The site on the DUF3892 domain-containing protein from Clostridium posed a mixed chemical problem: its strands presented isoleucines among lysines and acidic residues, so a binder had to cover nonpolar surface while accommodating charges of both signs. The binder was an antibody Fv, and each mutant was made from, and compared with, the best design up to that point, called the template. All structures and binding effects described here were computed, and however plausible, none was measured.

Target sequence: MKDETYSAQKIVAIKKDSKDEIEAYKLSNGEILSKEEAVEFAKNGKIQDVIISKSKTGEEYLKSIPDGKESNNLSNLEQF

Starting heavy and light variable domains: VH: EVTLKESGPALVKPTQTLTLTCTFSGFSLSTAREAVGWIRQPPGKALEWLANIYLRNRKSYNPSLKNRLTISKDTSKNQVVLTMTNMDPVDTATYYCARISLNIFDVWGQGTMVTVSS VL: DIQMTQSPSSLSASVGDRVTITCLASEDIDDELAWYQQKPGKAPKLLIYAADTLESGVPSRFSGSGSGTDYTLTISSLQPEDFATYYCQQNYSGLWTFGGGTKVEIK

Computed backbone of the complex, before any changes:
Amino acid sequence: MKDETYSAQKIVAIKKDSKDEIEAYKLSNGEILSKEEAVEFAKNGKIQDVIISKSKTGEEYLKSIPDGKESNNLSNLEQF
Amino acid sequence: EVTLKESGPALVKPTQTLTLTCTFSGFSLSTAREAVGWIRQPPGKALEWLANIYLRNRKSYNPSLKNRLTISKDTSKNQVVLTMTNMDPVDTATYYCARISLNIFDVWGQGTMVTVSS
Amino acid sequence: DIQMTQSPSSLSASVGDRVTITCLASEDIDDELAWYQQKPGKAPKLLIYAADTLESGVPSRFSGSGSGTDYTLTISSLQPEDFATYYCQQNYSGLWTFGGGTKVEIK
Repeated sequence: MKDETYSAQKIVAIKKDSKDEIEAYKLSNGEILSKEEAVEFAKNGKIQDVIISKSKTGEEYLKSIPDGKESNNLSNLEQF
Repeated sequence: EVTLKESGPALVKPTQTLTLTCTFSGFSLSTAREAVGWIRQPPGKALEWLANIYLRNRKSYNPSLKNRLTISKDTSKNQVVLTMTNMDPVDTATYYCARISLNIFDVWGQGTMVTVSS
Repeated sequence: DIQMTQSPSSLSASVGDRVTITCLASEDIDDELAWYQQKPGKAPKLLIYAADTLESGVPSRFSGSGSGTDYTLTISSLQPEDFATYYCQQNYSGLWTFGGGTKVEIK
């Protein structure tokens, strides 16, 4: 528990494409991940406070876990 | 092979605290893909969402019941526990736990009936 | 605080009928909607997720459609085993909500 919590990163910013859809995530350690890389990181417990969801096309993607007062939409994060 | 089973008292007196345990198998709460939630259904009435618990103890609660609910987990025992304080006869319902996979309830327990009466 | 308004609350139908159930969300939920079937004395069963995607093992006579705030569950040819109560549920927000349910009964 301590080691998992200590090593896990937080998503701090997003990059959007020309269609206003998320194409990349920036982690708290500065690492920049594609959508697919971010899903793989989350599956391995490396990203805090997200869940994996599935779109109607079958694509896996990340959603933030709410704490009752925060947006459940990662697209509202600061852009880089 | 994914299963969930609810356990707890069948009868609770008004003002008492209800504690329900969901024991599951066939998955774990160690990844961002799976979580567990609780839902209740009064006899003859609609489903009502209660709470979800996710990786790293992140939680969400039904806002109308938030002050009465506590959800917790013991990942090593494959258990999730729901506590509801100050029970009232209107809280009489079947209580379900369910697996959340890919942000959807895909497997449900059989449910446990809880009656609140003097 | 997304409210889900489901209609009708009940309906009577015959085997072979086309049945349509509507679910209205109080705000855009971006197709993040599920449909469940519940038979008496049983737990609900997932039928459809992401508004229109059938869960594995669900018969093709079930279909989901809609977008934005308006969603529909359709049973193209009602079978005896389909007499049940149906619920929609949004999973767009972190505060999940169910519709009020639609009971499908034998005419």

Residues were numbered sequentially along each chain, without an antibody numbering scheme. In the starting model, heavy A32 formed a main-chain hydrogen bond with target I52, heavy Y54 lay against target I51 and I65, and heavy L102 and N103 covered the target strand from I51 to K54. Salt bridges joined heavy R58 to target D49, light D31 and D52 to target K56, and light E32 to target K63.

Heavy E34T/L55Y/R56I with light G94S was predicted to impair binding. Heavy R56 had hydrogen-bonded to the backbone of target E4 and G45, which an isoleucine side chain cannot do, whereas the other replaced residues had little or no contact. That loss may have contributed, but the mutant could not be placed reliably on the target, and no single edit could be blamed.

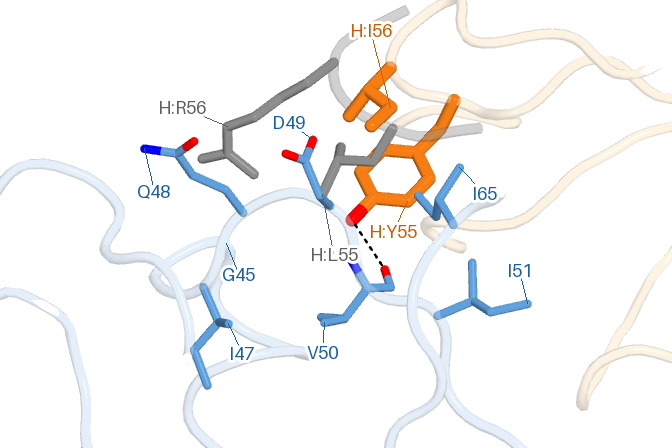
Heavy R56I and L55Y near target G45, Q48, D49 and I65, with old side chains in gray, new ones in orange and target residues in blue. These views use one predicted model apiece and draw its polar contacts as dashes; the discussion ignores those that don't recur across predictions.

Heavy S30N left predicted binding essentially unchanged. The serine had only grazed target E4, and the asparagine found no lasting partner, consistent with a position at the margin of the interface. The starting design remained the template.

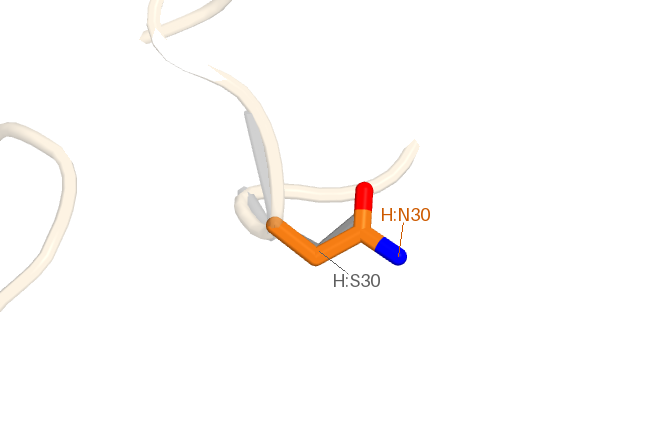
Heavy S30N, with no target residue near enough to be drawn.

Heavy R58K ranked about level with the template and was not kept. Lysine preserved the salt bridge to target D49 and the contact with target I65, although it no longer packed against D49 or bonded to the I65 backbone. Heavy L102 also lost its contact with target S53. Either long, positive side chain appeared adequate beside this aspartate.

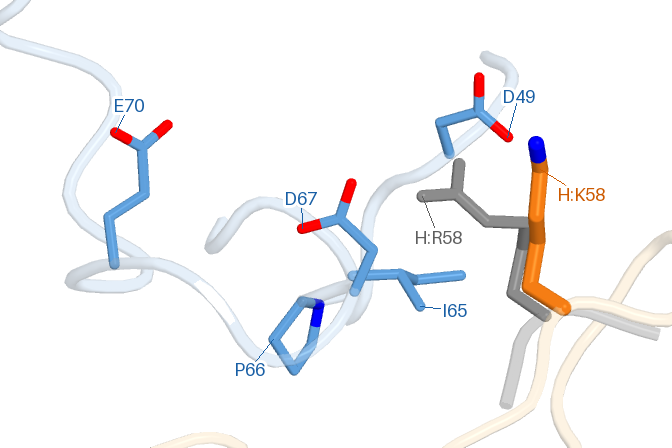
Heavy R58K beside target D49, I65 and D67.

The calculation disfavored heavy Y54G/L55D combined with light D52N/G94D. Glycine removed the heavy-chain ring that had covered target I51 and I65, and asparagine removed the light-chain charge paired with target K56. The new aspartates replaced residues with only marginal contact. Either loss could have mattered, but no dependable model of the complex emerged to show what had happened.

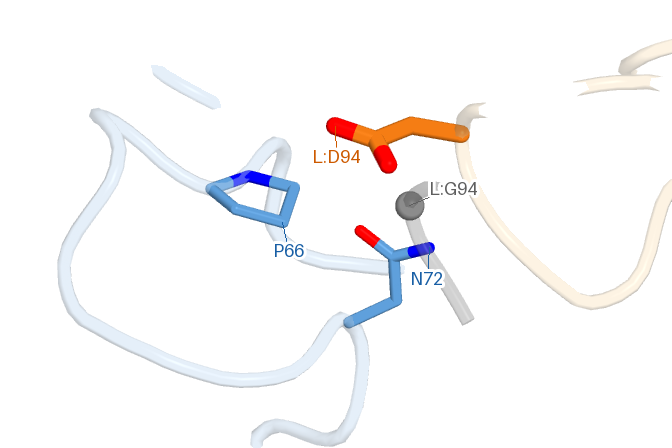
Light G94D near target P66 and N72.

Heavy R56H was predicted to improve binding and became the template. The arginine in this CDR-H2 position had reached target E4 and the backbone of target G45. Histidine kept the G45 hydrogen bond and exchanged the E4 contacts for packing against target A8 and Q48. Nearby, heavy L55 settled against target G45 and heavy A32 gained a main-chain hydrogen bond with target A42, while light A50 drew back from target K56. The compact polar ring probably let the heavy-chain loops seat more closely.

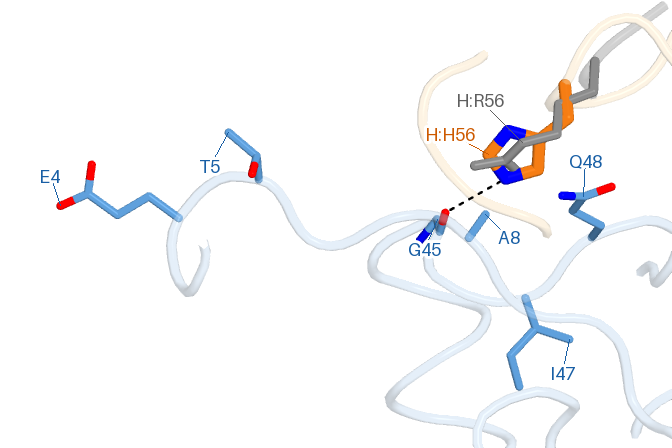
Heavy R56H among target E4, A8, G45 and Q48.

Heavy T31M/H56N with light A50Q/S93Y ranked far worse. In the template, heavy T31 had rested on target K43 and heavy H56 on target A8 and Q48, while the light-chain residues only brushed target K56 and S71. Removing the ring or enlarging the small residues might have spoiled the fit, but the binding geometry was too uncertain to tell.

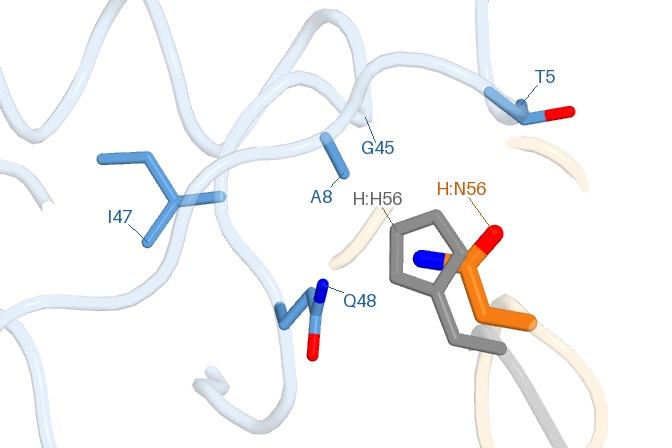
Heavy H56N near target A8, G45 and Q48.

Much weaker binding was predicted for heavy E34K/H56L/I104V with light N91Q. Of the replaced residues, only heavy H56 had made substantial contact, and leucine could not reproduce its side-chain hydrogen bond to target G45. The charge reversal at heavy position 34 might also have acted indirectly. Without a trustworthy arrangement of the complex, both explanations stayed tentative.

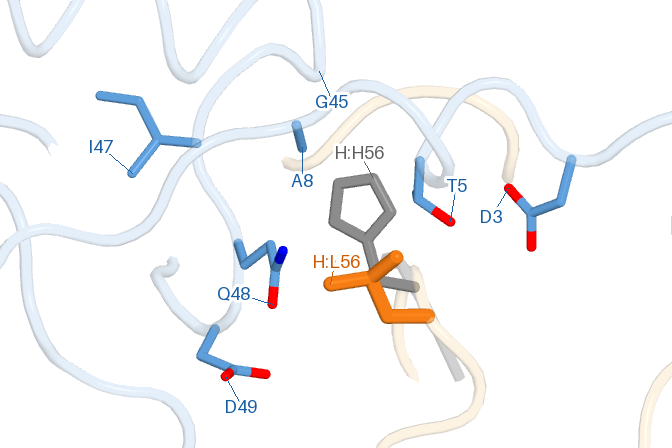
Heavy H56L with target A8, G45, Q48 and D49.

Light A50W made no appreciable difference to the ranking and was not retained. Alanine had been in glancing contact with target K56, whereas tryptophan lay against target K54, and light D31 ceased to pack against target K56. The large ring thus seemed to trade one lysine contact for another.

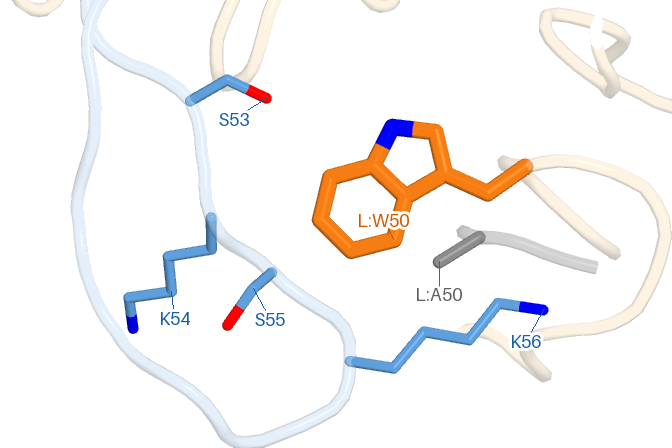
Light A50W alongside target S53, K54, S55 and K56.

Heavy T31E/L55F was predicted to weaken binding. The threonine had touched target K43 and the leucine target G45. A glutamate might in principle have paired with that lysine, but the mutant adopted no well-defined position on the target. Contacts therefore did not explain the result, and the two edits could not be separated.

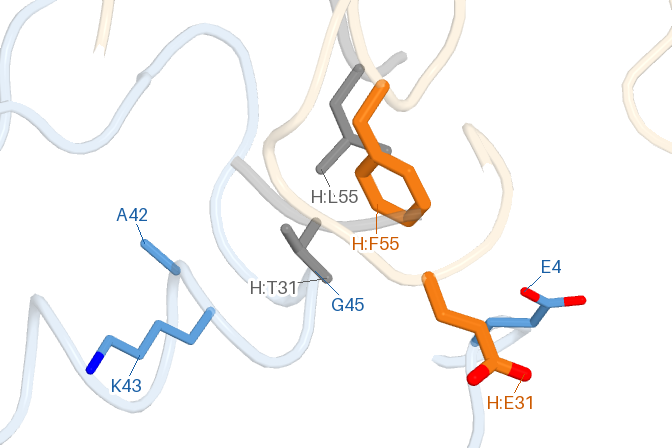
Heavy L55F and T31E near target E4, A42, K43 and G45.

Heavy T31S was favored by the calculation and joined heavy R56H in the template. Serine still lay against target K43, as threonine had, and now also hydrogen-bonded to its backbone. Removing the methyl group presumably freed the hydroxyl to turn toward the main chain of this target helix.

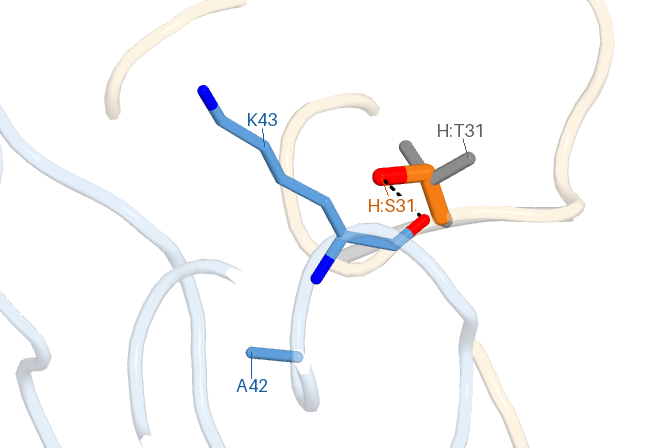
Heavy T31S beside target A42 and K43.

The mutant carrying heavy R58K/S60V and light D52E/L95V was predicted to bind more tightly, and all four edits were carried forward. Heavy R58 had by then formed salt bridges with target D49 and D67; lysine kept the D67 bridge, still packed against target D49 and I65, and bonded to the I65 backbone. Heavy V60 skimmed target I65 to D67, where serine had made no stable contact, and light E52 preserved the salt bridge to target K56.

Light V95 retained the leucine's contact with target K69 and added packing and a main-chain hydrogen bond with target G68, while light N91 and Y92 gained backbone hydrogen bonds to target N72. Closer pairing of CDR-L3 with this target loop was a plausible source of the gain, particularly as heavy R58K alone had been neutral on an earlier template, but no edit could be credited individually.

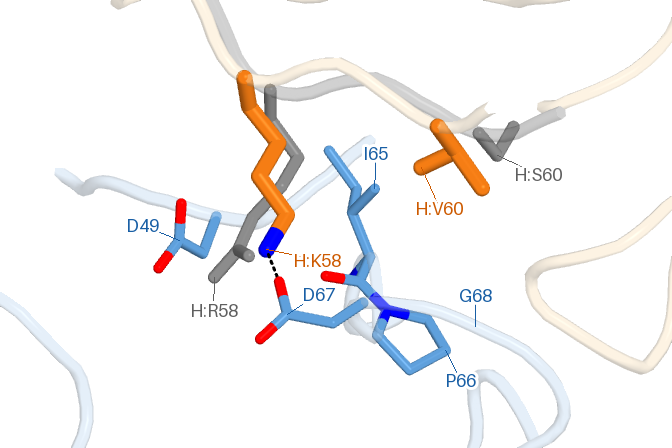
Heavy R58K and S60V near target D49, I65, P66 and D67.

Heavy L102Y with light G94S ranked better, and both edits entered the template. Tyrosine covered target I52, S53 and K54 as leucine had, and also reached target E60 with packing and a hydrogen bond. Light S94 lay against target P66, replacing the glycine's main-chain bonds to target G68 and E70. Elsewhere, light A50 and T53 engaged target K56, and the backbone of light Y92 bonded to target K63. Against this, heavy R33 lost a salt bridge to target E60, light D31 its packing on target K56, and light N91 its bond to target N72. A ring tipped with a hydroxyl seemed well suited to a strand bordered by glutamate, although its contribution was not isolated.

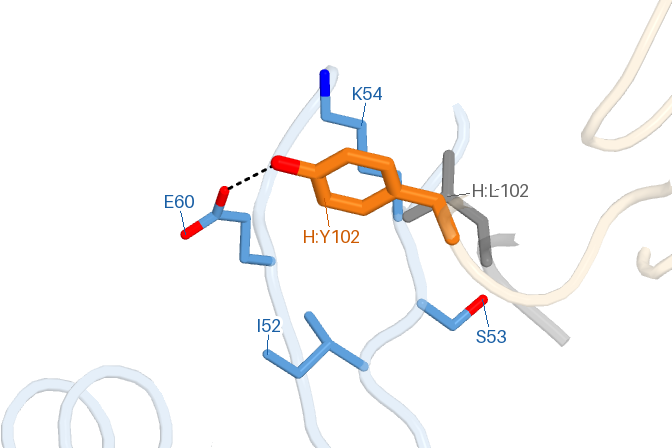
Heavy L102Y with target I52, S53, K54 and E60.

Predicted binding was about the same with heavy R33V, so the template stood. The arginine had placed a positive charge near target K43, and valine removed it while packing against target K43 and I52. These apparently helpful changes did not account for the neutral outcome; the repulsion may have been weak to begin with.

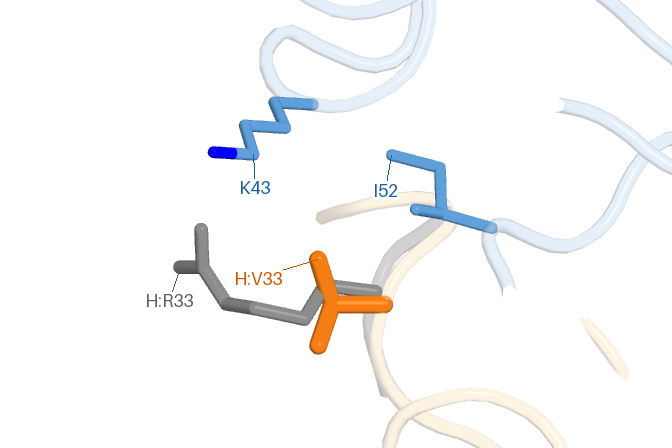
Heavy R33V near target K43 and I52.

Heavy A32H was strongly disfavored by the calculation. Alanine had nestled against target A42, V50 and I52, with main-chain hydrogen bonds to A42 and I52. Histidine kept the packing and the I52 bond and even added bonds to the backbone of target I47 and V50. However, the A42 bond disappeared, along with the bond from heavy S31 to target K43 and the contact of heavy L55 with target G45. The ring probably wedged the loop away from the target helix, at a cost that its new bonds could not repay.

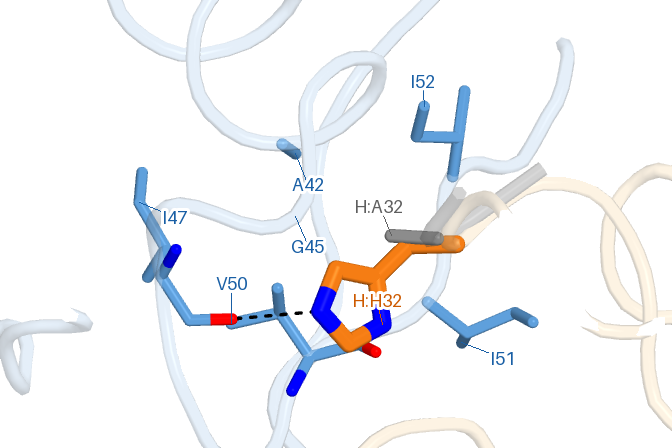
Heavy A32H among target A42, I47, V50 and I52.

Heavy Y54I ranked alongside the template and was not adopted. Isoleucine covered target I51 and I65 just as tyrosine had, although light S94 lost contact with target P66. This nonpolar patch appeared to accept an aliphatic side chain as readily as an aromatic one.

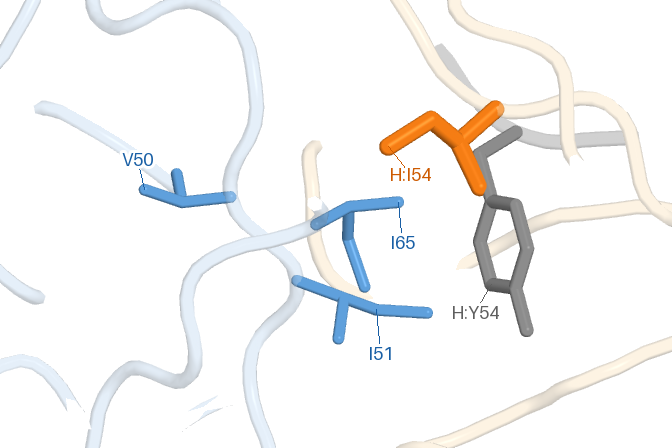
Heavy Y54I beside target V50, I51 and I65.

Heavy Y102R was predicted to bind more weakly. Arginine touched target K54 and made a backbone hydrogen bond to target S53, but gave up the tyrosine's packing on target I52, S53 and E60 and its hydrogen bond to E60. No salt bridge to that glutamate formed, and a new contact between heavy R33 and target K43 did not compensate. Poorer coverage of the strand, perhaps with repulsion from target K54, was the likely cause.

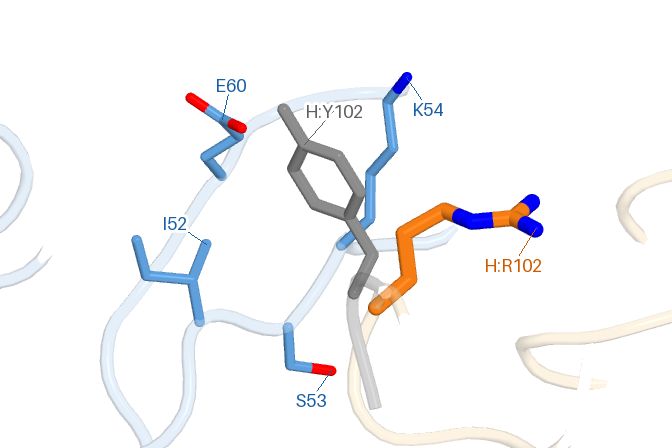
Heavy Y102R with target I52, S53, K54 and E60.

Heavy H56T together with light E32W was predicted to impair binding severely. Threonine touched target G45 and Q48 but lacked the histidine's hydrogen bond to G45 and its reach to target A8. Tryptophan lay on target Y61 and K63 without the glutamate's hydrogen bond and salt bridge. Heavy S31 and A32 also lost their bonds to the target helix, and A32 its contact with target V50, although heavy R33 gained contact with target I52 and light S94 bonded to the backbone of target P66. Packing seemed a poor substitute for the lost polar interactions, but each edit's share was unknown.

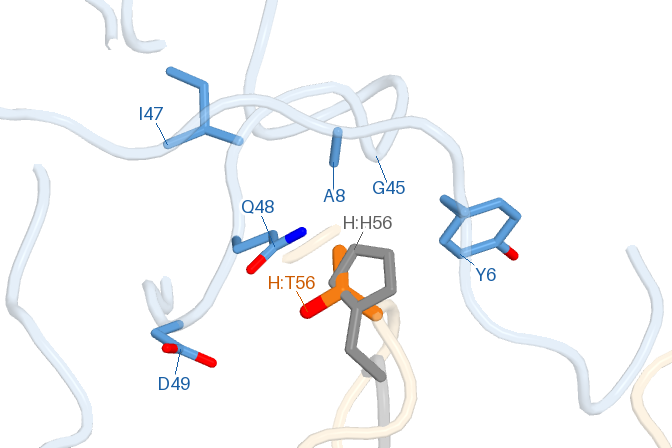
Heavy H56T near target A8, G45 and Q48.

The calculation was indifferent to heavy Y54F with light T53I, and neither edit was kept. Phenylalanine maintained the contacts with target I51 and I65, again suggesting that the tyrosine hydroxyl was dispensable. Light I53 exchanged a hydrogen bond to the backbone of target K56 for packing against that residue, which light D31 also gained and light A50 lost.

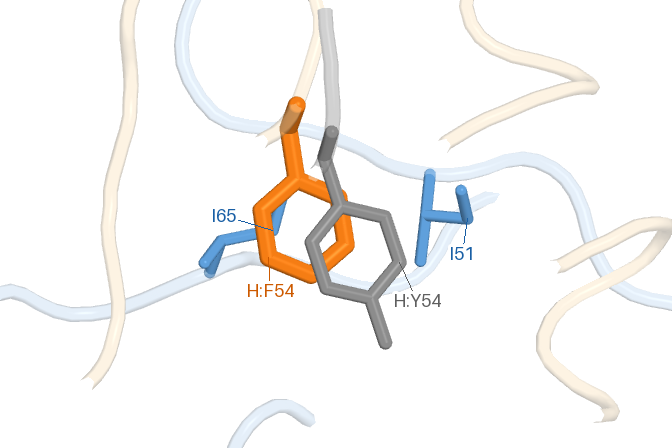
Heavy Y54F beside target I51 and I65.

The best design overall carried heavy T31S/R56H/R58K/S60V/L102Y and light D52E/G94S/L95V. It ranked far better than the starting design, and its interface was predicted with confidence.

Final sequences: VH: EVTLKESGPALVKPTQTLTLTCTFSGFSLSSAREAVGWIRQPPGKALEWLANIYLHNKKVYNPSLKNRLTISKDTSKNQVVLTMTNMDPVDTATYYCARISYNIFDVWGQGTMVTVSS VL: DIQMTQSPSSLSASVGDRVTITCLASEDIDDELAWYQQKPGKAPKLLIYAAETLESGVPSRFSGSGSGTDYTLTISSLQPEDFATYYCQQNYSSVWTFGGGTKVEIK

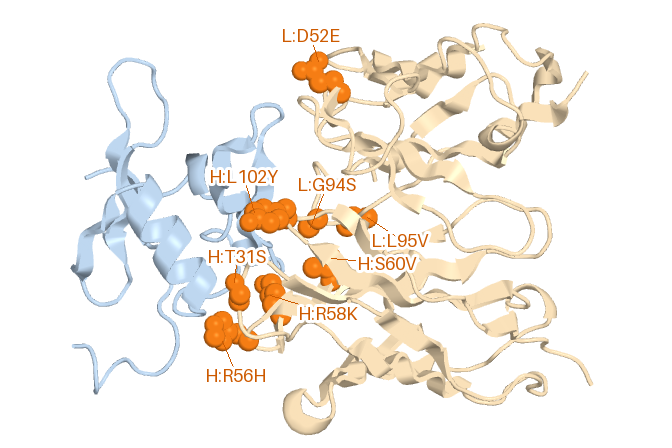
The whole final complex, with the target in pale blue, the binder in pale orange and the side chains that differ from the start as orange spheres.

Taken together, the predictions favored a binder that approached the target backbone closely. In CDR-H1 this meant small residues: serine at heavy 31 to bond with target K43, and alanine at heavy 32 to pair with target A42 and I52. Histidine was preferred at heavy 56, where it bonded to target G45 and packed against target A8 and Q48. Heavy 54 covered target I51 and I65 comparably as tyrosine, isoleucine or phenylalanine, and heavy 58 accepted arginine or lysine beside target D49 and D67. Tyrosine at heavy 102 spanned the target strand from I52 to K54 and reached target E60. On the light chain, the favored design set acidic residues at 31 and 52 against target K56 and at 32 against target K63, with CDR-L3 next to the target loop around P66.

The predictions argued most directly against bulk at heavy 32 and arginine at heavy 102. With less certainty, because the edits came in combinations, they also argued against replacing heavy H56, stripping the side chain from heavy 54, or removing the light-chain carboxylates that faced the target lysines.